User: The target is butyrate kinase from Dyella psychrodurans, and the sequence may be one domain of it.
Target sequence: MISIVLLINPGSSKIEKLEEAPELLERDGIVFSLRGGPRTPQPTGDRVWDPVAVYAPDELTEEEFQQLFEASRGRVQELNLKY
Starting antibody, heavy then light variable domain: VH: QVQLPESGPRLVKPSETLSLTCSVSGESISSSGSASTWIRQHPGKGLEWIGNIYPRLPTNYSPSLKTRLTISIDTSKNQFYLRLNSATAADTAVYYCARKNSGFTPSVGPYTTIKVWGQGTTVTVSS VL: DIVMTQSPLSLPVTPGEPASISCRSSQSLLISDGNSDLDWYLQKPGQSPQLLIYLASKRASGVPDRFSGSGSGTYFTLKISRVEAEDVGVYYCMQSLGPPVTFGQGTKVEIK

Predicted structure:
């Protein structure tokens, strides 16, 4: 299983579990593209993590994605893990 | 100084569409990480969030209003809009537009807070 | 939805005395650095709401230091160390951690 992190906007995100991380996903009429991963994080304490893949709306530029990523780090702990 | 006057018809007939405009001055609504927000307050009641819109990102809608609700933005006019279809008396309220500033701390990422509120406009839905 | 519950809903106060308002969330508001994403707003009579506290404990610009916020996770407190007449109005807590954005019911503070 892979943790699929969908970054939607600064105020919302979703995490889904899928067996694969496809290049594109569609949810609620929005096309999301794979921006990072899947990669397995290092354990934190006793917790072992599934591989993490990060998605954002496909139309975002790399700069816009980086802004959304930084805006989302406080709410999405998977974005703060070491790999 | 940021200002957010709300405008639109103050009386709406049942089944018609409630439409409001927020005209923003003193800052750009295209600012990175910022959200434009609608909030309402029914007579004698508390605050109810309606939705957020971000430039080029998906809109968040209140689940209870989503089927009737459209929020849109026109960055060239520095305006954002509320449309609520099939109005009923239950939609009578003071409507506020507001700007949510996103800030970053080194350890937090964005905090999202409403720093600027419009003065509010009363919309009455009545025969 | 994250339900925000305030107590008390009505708070008569005497000027010069302290006041305390609590807010509970149905889910944790902790974010990844250990801060909690909880705001407090004041709506003075006849006015729009104004921000007092963000991130549970940080005062907004221009807010007097008699206002303080505390708490973490699911339980938060707004305190006014010495109530002044201009502090009357309705106080709301708010979370925006997950959509929908939700407010507490409000606490009406008035001079008795």
Both the structures and the binding outcomes discussed here are computed, not measured. Residues are numbered sequentially along each chain. Round one makes four changes to this parent sequence: L57P and V108P in the heavy chain, S32R and L97A in the light chain. What happens?

Advisor: The combination is a poorer predicted binder, so the parent sequence stays as it is. In the parent, heavy Leu57 rests against the target's Asn9 and Leu60, light Leu97 lies on the target's Arg75, and light Ser32 hydrogen-bonds around the target's Arg73, Gly74 and Asn80. Heavy Val108 has no lasting contact. The variant's modelled pose is too uncertain to show what replaces these. One likely factor is that S32R brings positive charge near the target's Arg73, but with four changes made together, none can be blamed alone.

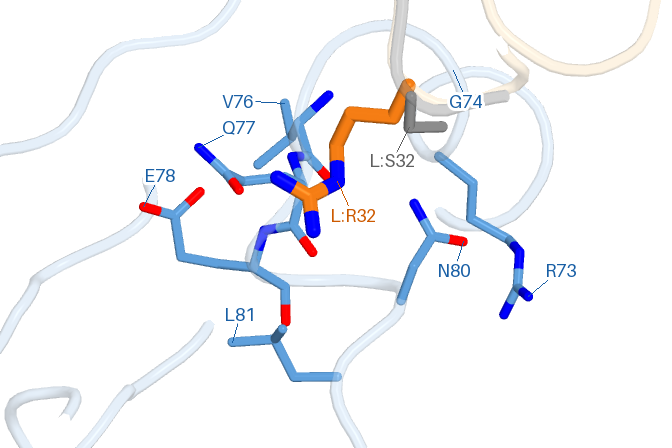
Close-up of light S32R laid onto the earlier design's pose, with the old side chain in gray, the new one in orange and target residues including Arg73, Gly74 and Asn80 in blue. Only one of the repeated predictions is pictured each time, with dashes for its possible hydrogen bonds; the text follows the consensus of the predictions, so the two can differ.

User: Round two changes one residue in the third heavy-chain loop, P110N. How does it fare?

Advisor: It is a better predicted binder, and P110N joins the parent sequence. Heavy Pro110 makes only faint contact with the target's Glu70, Ala71 and Gly74, whereas Asn110 settles against Gly74. Elsewhere, heavy Leu57 now also reaches the target's Leu68, while heavy Ser32 loses its hydrogen bond to Gln67 and light Ile31 and Ser32 lose their packing against Gly74. A polar side chain probably suits this spot better than proline, though the mixed gains and losses don't fully account for the result.

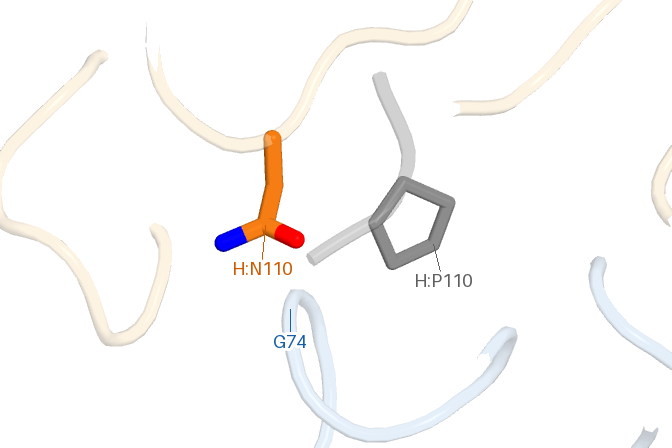
Close-up of heavy P110N, with the old binder laid onto the new pose and the target's Gly74 drawn.

User: Next is R56P, in the second heavy-chain loop. Does proline work there?

Advisor: No: R56P is predicted to weaken binding by a wide margin, and the parent sequence keeps its arginine. Heavy Arg56 forms a salt bridge with the target's Glu64, and its side chain also hydrogen-bonds to the backbone of Glu59. Proline has no charge with which to answer Glu64, which is the likely reason for the drop. The variant's own pose is not modelled with enough certainty to list new contacts.

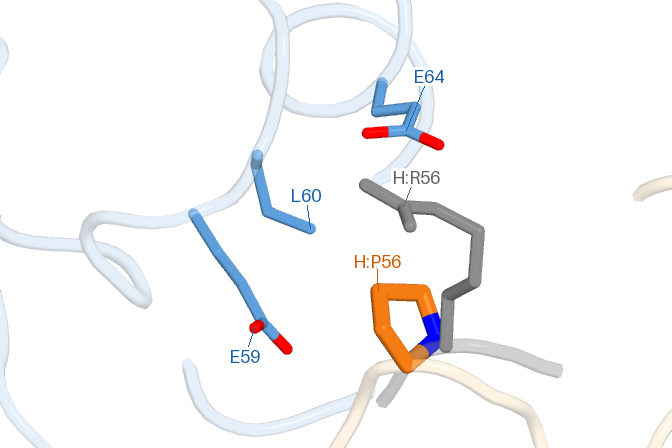
Close-up of heavy R56P laid onto the earlier design's pose, with the target's Glu59, Leu60 and Glu64.

User: Round four tries L57F, right beside that arginine. Does the swap matter?

Advisor: It does, and L57F is predicted to strengthen binding, so the parent sequence now carries Phe57. Heavy Leu57 touches the target's Asn9, Leu60 and Leu68. Phe57 keeps all three and adds Pro10. The larger aromatic side chain probably covers more of this mostly greasy patch.

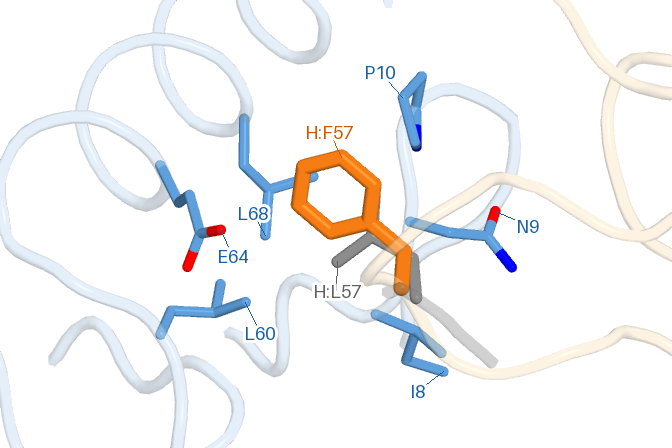
Close-up of heavy L57F, with target residues including Asn9, Pro10, Leu60 and Leu68.

User: A little further along the same loop, what does N60S do?

Advisor: This change also gives a better predicted binder, and Ser60 enters the parent sequence. Heavy Asn60 hydrogen-bonds to the target's Asn9 and Ser12, while the shorter Ser60 keeps only the bond to Asn9. On contacts alone that looks like a loss, so they don't explain the gain. What the round does show is that the bond to Ser12 is dispensable in the model.

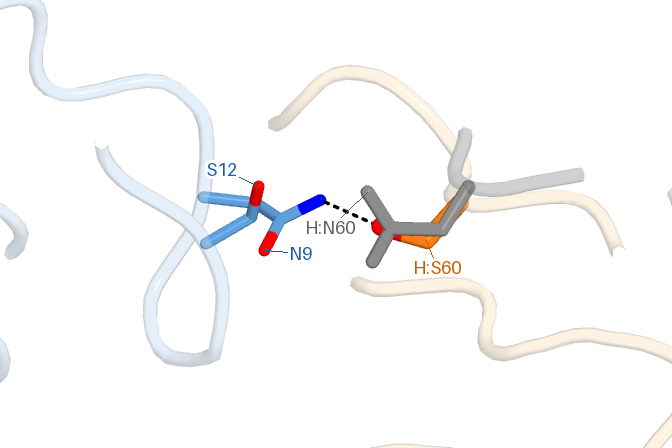
Close-up of heavy N60S, with the target's Asn9 and Ser12.

User: Round six moves to the third light-chain loop with V101I. Any effect?

Advisor: Predicted binding stays about level, and the parent sequence keeps Val101. Neither light Val101 nor Ile101 has a lasting contact with the target. Exchanging one greasy side chain for a slightly larger one away from the interface would be expected to change little.

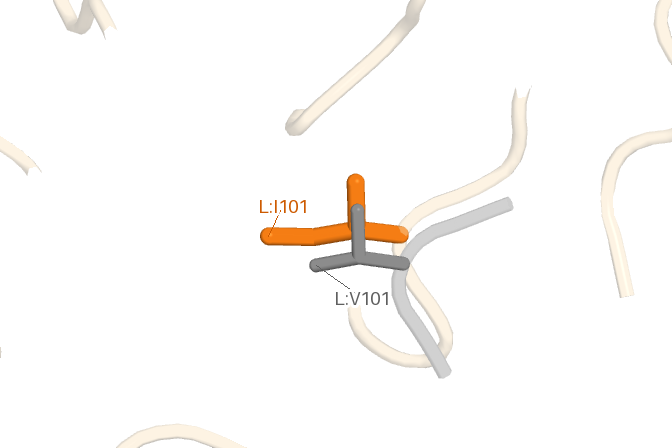
Close-up of light V101I, where no target residue is close enough to be drawn.

User: Back to heavy position 57. What if Phe57 becomes isoleucine, F57I?

Advisor: F57I is a much poorer predicted binder, and Phe57 stays. In the parent sequence, Phe57 lies across the target's Asn9, Pro10, Leu60 and Leu68. Isoleucine is also greasy, but it is smaller and has no aromatic ring, which probably leaves the patch less well covered. Its modelled pose is too unsettled to say which contacts survive.

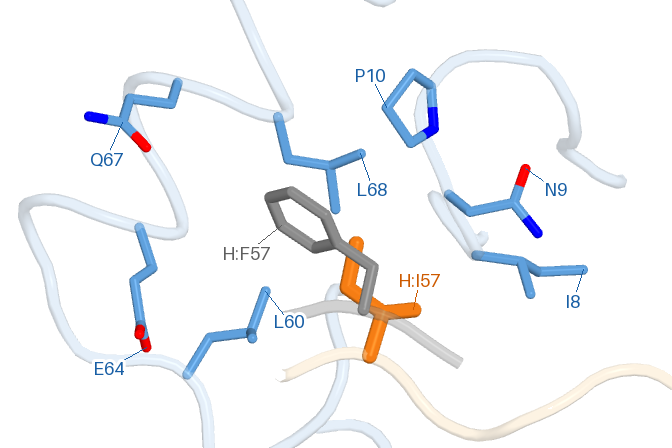
Close-up of heavy F57I, with target residues including Asn9, Pro10, Leu60 and Leu68.

User: And F57L, which puts back the residue the starting antibody had, now alongside Ser60?

Advisor: That too is predicted to weaken binding greatly, so the parent sequence is unchanged. Here the pose is clear enough to compare. Leu57 still touches the target's Asn9, Leu60 and Leu68 but no longer Pro10. Two hydrogen bonds appear elsewhere, from the heavy Arg56 side chain to the backbone of Glu59 and from light Ser32 to Asn80, yet they don't make up for it. Losing the aromatic ring beside Pro10 is a plausible cause, though one missing contact hardly explains so large a drop.

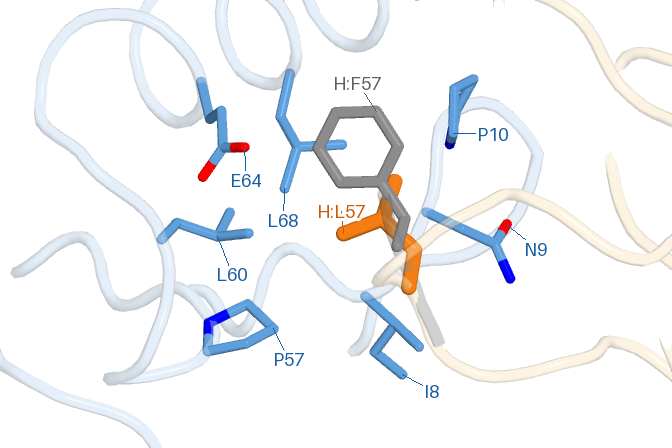
Close-up of heavy F57L, with target residues including Asn9, Pro10, Leu60 and Leu68.

User: Round nine lengthens the side chain at heavy position 110 with N110Q. Better or worse?

Advisor: Neither; N110Q comes out about even, and the parent sequence keeps Asn110. The contacts would suggest otherwise. Asn110 sits against the target's Gly74, while Gln110 has no steady partner. Heavy Thr112 also loses its hydrogen bond to the target's Arg75, and light Asp37 its salt bridge with the same residue. The contacts don't explain why the prediction holds up, although asparagine and glutamine do share the same polar, uncharged chemistry.

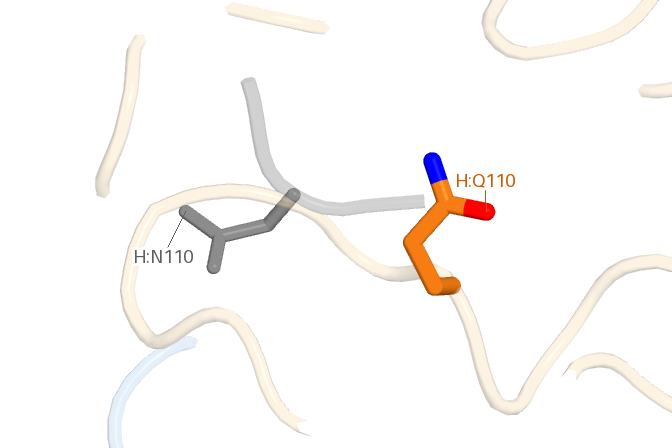
Close-up of heavy N110Q, with the old binder laid onto the new pose and no target residue close enough to be drawn.

User: What about that aspartate in the first light-chain loop, with D37W?

Advisor: D37W leaves predicted binding roughly unchanged, so Asp37 remains in the parent sequence. Light Asp37 pairs its negative charge with the target's Arg75, and Trp37 lies against that same arginine instead. Around it, heavy Ser32 gains a hydrogen bond to Gln67 and light Ile31 touches Gly74, while heavy Asn110 shifts from Gly74 to Ala71 and heavy Thr112 loses its bond to Arg75. A large aromatic ring can also pair well with arginine, which may be why the trade is even.

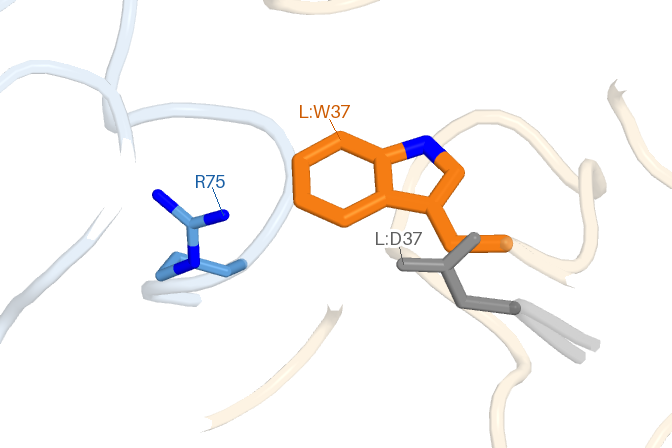
Close-up of light D37W, with the target's Arg75.

User: Round eleven returns to heavy position 57 with valine, F57V. Does that hold?

Advisor: It doesn't: F57V is a far poorer predicted binder, and Phe57 stays in the parent sequence. Valine is smaller still and not aromatic, so it probably cannot cover the target's Asn9, Pro10, Leu60 and Leu68 as phenylalanine does. The model gives no reliable placement for the new side chain.

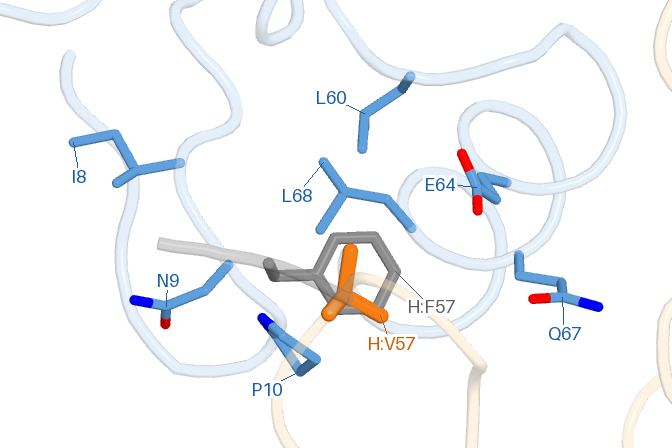
Close-up of heavy F57V, with target residues including Asn9, Pro10, Leu60 and Leu68.

User: Now the same heavy F57V comes with three light-chain changes, D37N, S96R and P99S. What does the set do?

Advisor: The set is predicted to weaken binding severely, and the parent sequence carries on without it. F57V alone already does that, so it may account for much of the fall. On the light chain, Asp37 has its salt bridge with the target's Arg75, the backbone of Ser96 hydrogen-bonds to that arginine, and Pro99 rests on Ser12. D37N removes the negative charge and S96R adds a positive one near Arg75, which looks unfavorable, but the round cannot isolate either effect. The variant's contacts are too uncertain to read.

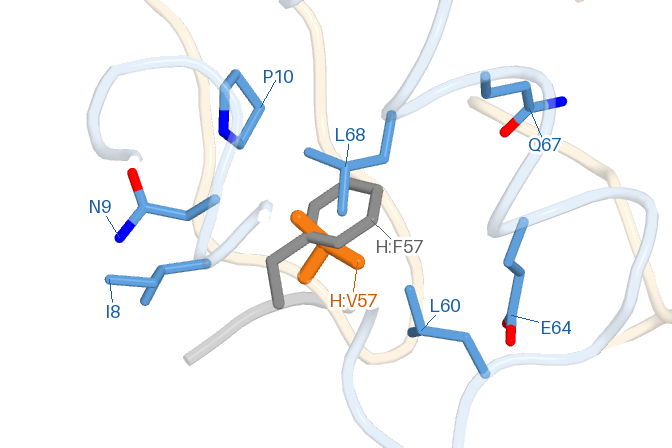
Close-up of heavy F57V from the four-change set, with target residues including Asn9, Pro10, Leu60 and Leu68.

User: Round thirteen combines heavy T59S with light S32Y, L97E and G98W. Does this group help?

Advisor: It is a poorer predicted binder, and none of the four is kept. New contacts do form: light Tyr32 reaches the target's Gln77 and Asn80 while still holding Gly74, Glu97 makes a salt bridge with Arg75, and Trp98 lies against Arg75. Heavy Ser59, like Thr59, only grazes Asn9. Against that, Arg75 loses its salt bridge with light Asp37, its hydrogen bond with heavy Thr112, and the backbone bonds from light Ser96 and Leu97. The new charge pair seems to replace the old one rather than add to it, and no single change can be held responsible.

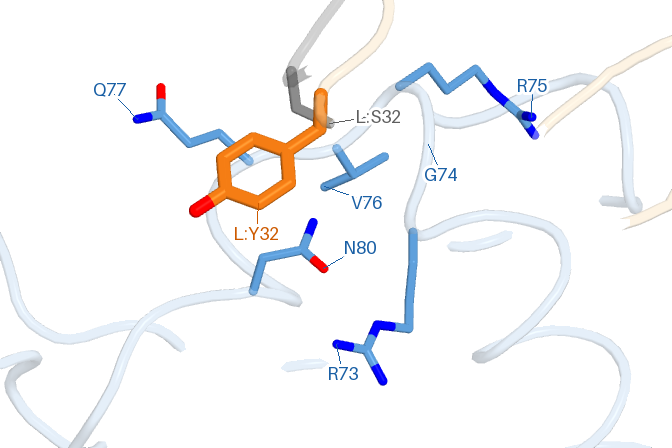
Close-up of light S32Y, with target residues including Gly74, Gln77 and Asn80.

User: Another group of four follows: heavy K100I with light S32Q, G98R and V101I. Where does it land?

Advisor: This group is predicted to strengthen binding, and all four changes enter the parent sequence. Light Gln32 keeps its backbone pairing with the target's Gly74 and adds contact with Gln77, though it gives up the side-chain bonds Ser32 makes to the backbone of Arg73 and Gly74. Ile100, Arg98 and Ile101 have no steady contact. Heavy Asn110 gains a hydrogen bond to the backbone of Ala71, while heavy Tyr54 loses one to the backbone of Gly11. The longer polar side chain of Gln32 may help, but the group doesn't isolate it. V101I alone made no real difference earlier.

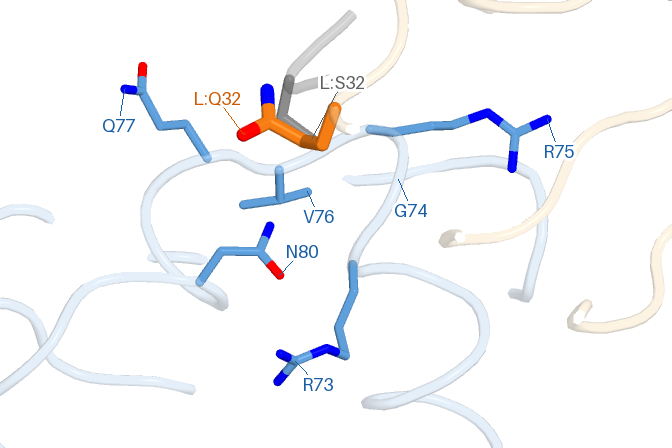
Close-up of light S32Q, with target residues including Arg73, Gly74 and Gln77.

User: Then heavy Y54R, in the second loop. Can arginine stand in for tyrosine?

Advisor: Not in the predictions: Y54R is a much poorer predicted binder, and Tyr54 stays. Heavy Tyr54 lies against the target's Asn9 and Pro10. Arginine gives up the aromatic ring and adds charge, which probably suits that proline less well. Its own pose is not reliably modelled.

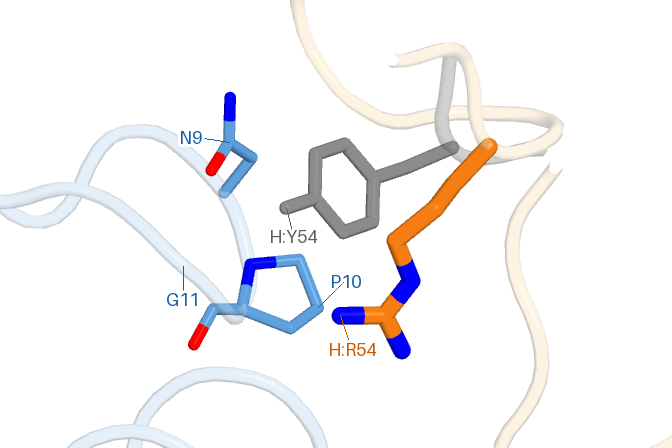
Close-up of heavy Y54R laid onto the earlier design's pose, with the target's Asn9, Pro10 and Gly11.

User: So which sequence stands as the best overall?

Advisor: It is the parent sequence as round fourteen left it, predicted to bind far better than the starting antibody. It carries L57F, N60S, K100I and P110N in the heavy chain and S32Q, G98R and V101I in the light chain. Whether it really binds is unknown.
Best sequence, heavy then light variable domain: VH: QVQLPESGPRLVKPSETLSLTCSVSGESISSSGSASTWIRQHPGKGLEWIGNIYPRFPTSYSPSLKTRLTISIDTSKNQFYLRLNSATAADTAVYYCARINSGFTPSVGNYTTIKVWGQGTTVTVSS VL: DIVMTQSPLSLPVTPGEPASISCRSSQSLLIQDGNSDLDWYLQKPGQSPQLLIYLASKRASGVPDRFSGSGSGTYFTLKISRVEAEDVGVYYCMQSLRPPITFGQGTKVEIK

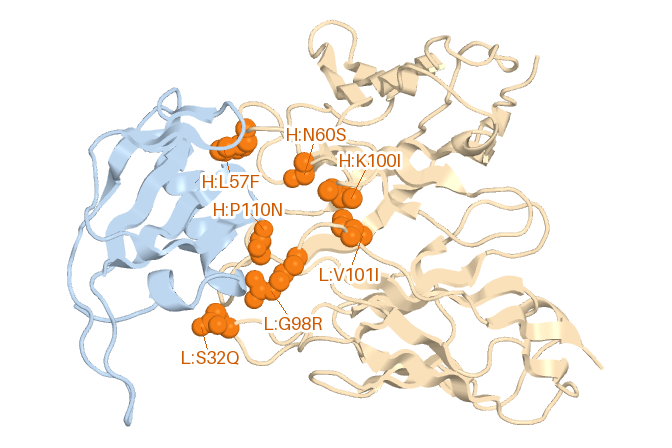
The whole final complex, with the target in pale blue, the binder in pale orange and the side chains that differ from the start as orange spheres.

User: What, then, does this target want from a binder?

Advisor: The predictions favor a second heavy-chain loop that presents two aromatic side chains and a positive charge. Phe57 is the clearest case: it covers the target's Asn9, Pro10, Leu60 and Leu68, and leucine, isoleucine and valine all fall far behind it. Tyr54 belongs beside Asn9 and Pro10, where arginine does badly. Arg56 should stay to meet Glu64, and proline there is costly. At position 60, a small polar serine that bonds to Asn9 is enough, while Pro58 contributes a backbone bond to the same residue.

The target's Arg75 is the other anchor. Light Asp37 answers its charge, and tryptophan does about as well, so an acidic or a large aromatic side chain both look acceptable. Heavy Thr112 and the backbone of light Leu97 also bond to Arg75. Alanine and glutamate at position 97 appear only in losing groups, so their own effects remain open. At heavy position 110, a polar asparagine is favored over proline, with glutamine about equal.

Light position 32 sits by Gly74 and Gln77. Glutamine is in the best sequence, while arginine and tyrosine belong to groups that lose, but none was tried alone, so that preference is tentative. The main things to avoid are trimming the aromatic side chain at heavy 57, removing the charge at heavy 56, and judging a change by its contacts alone, since N60S gains while losing one and N110Q holds level while losing several.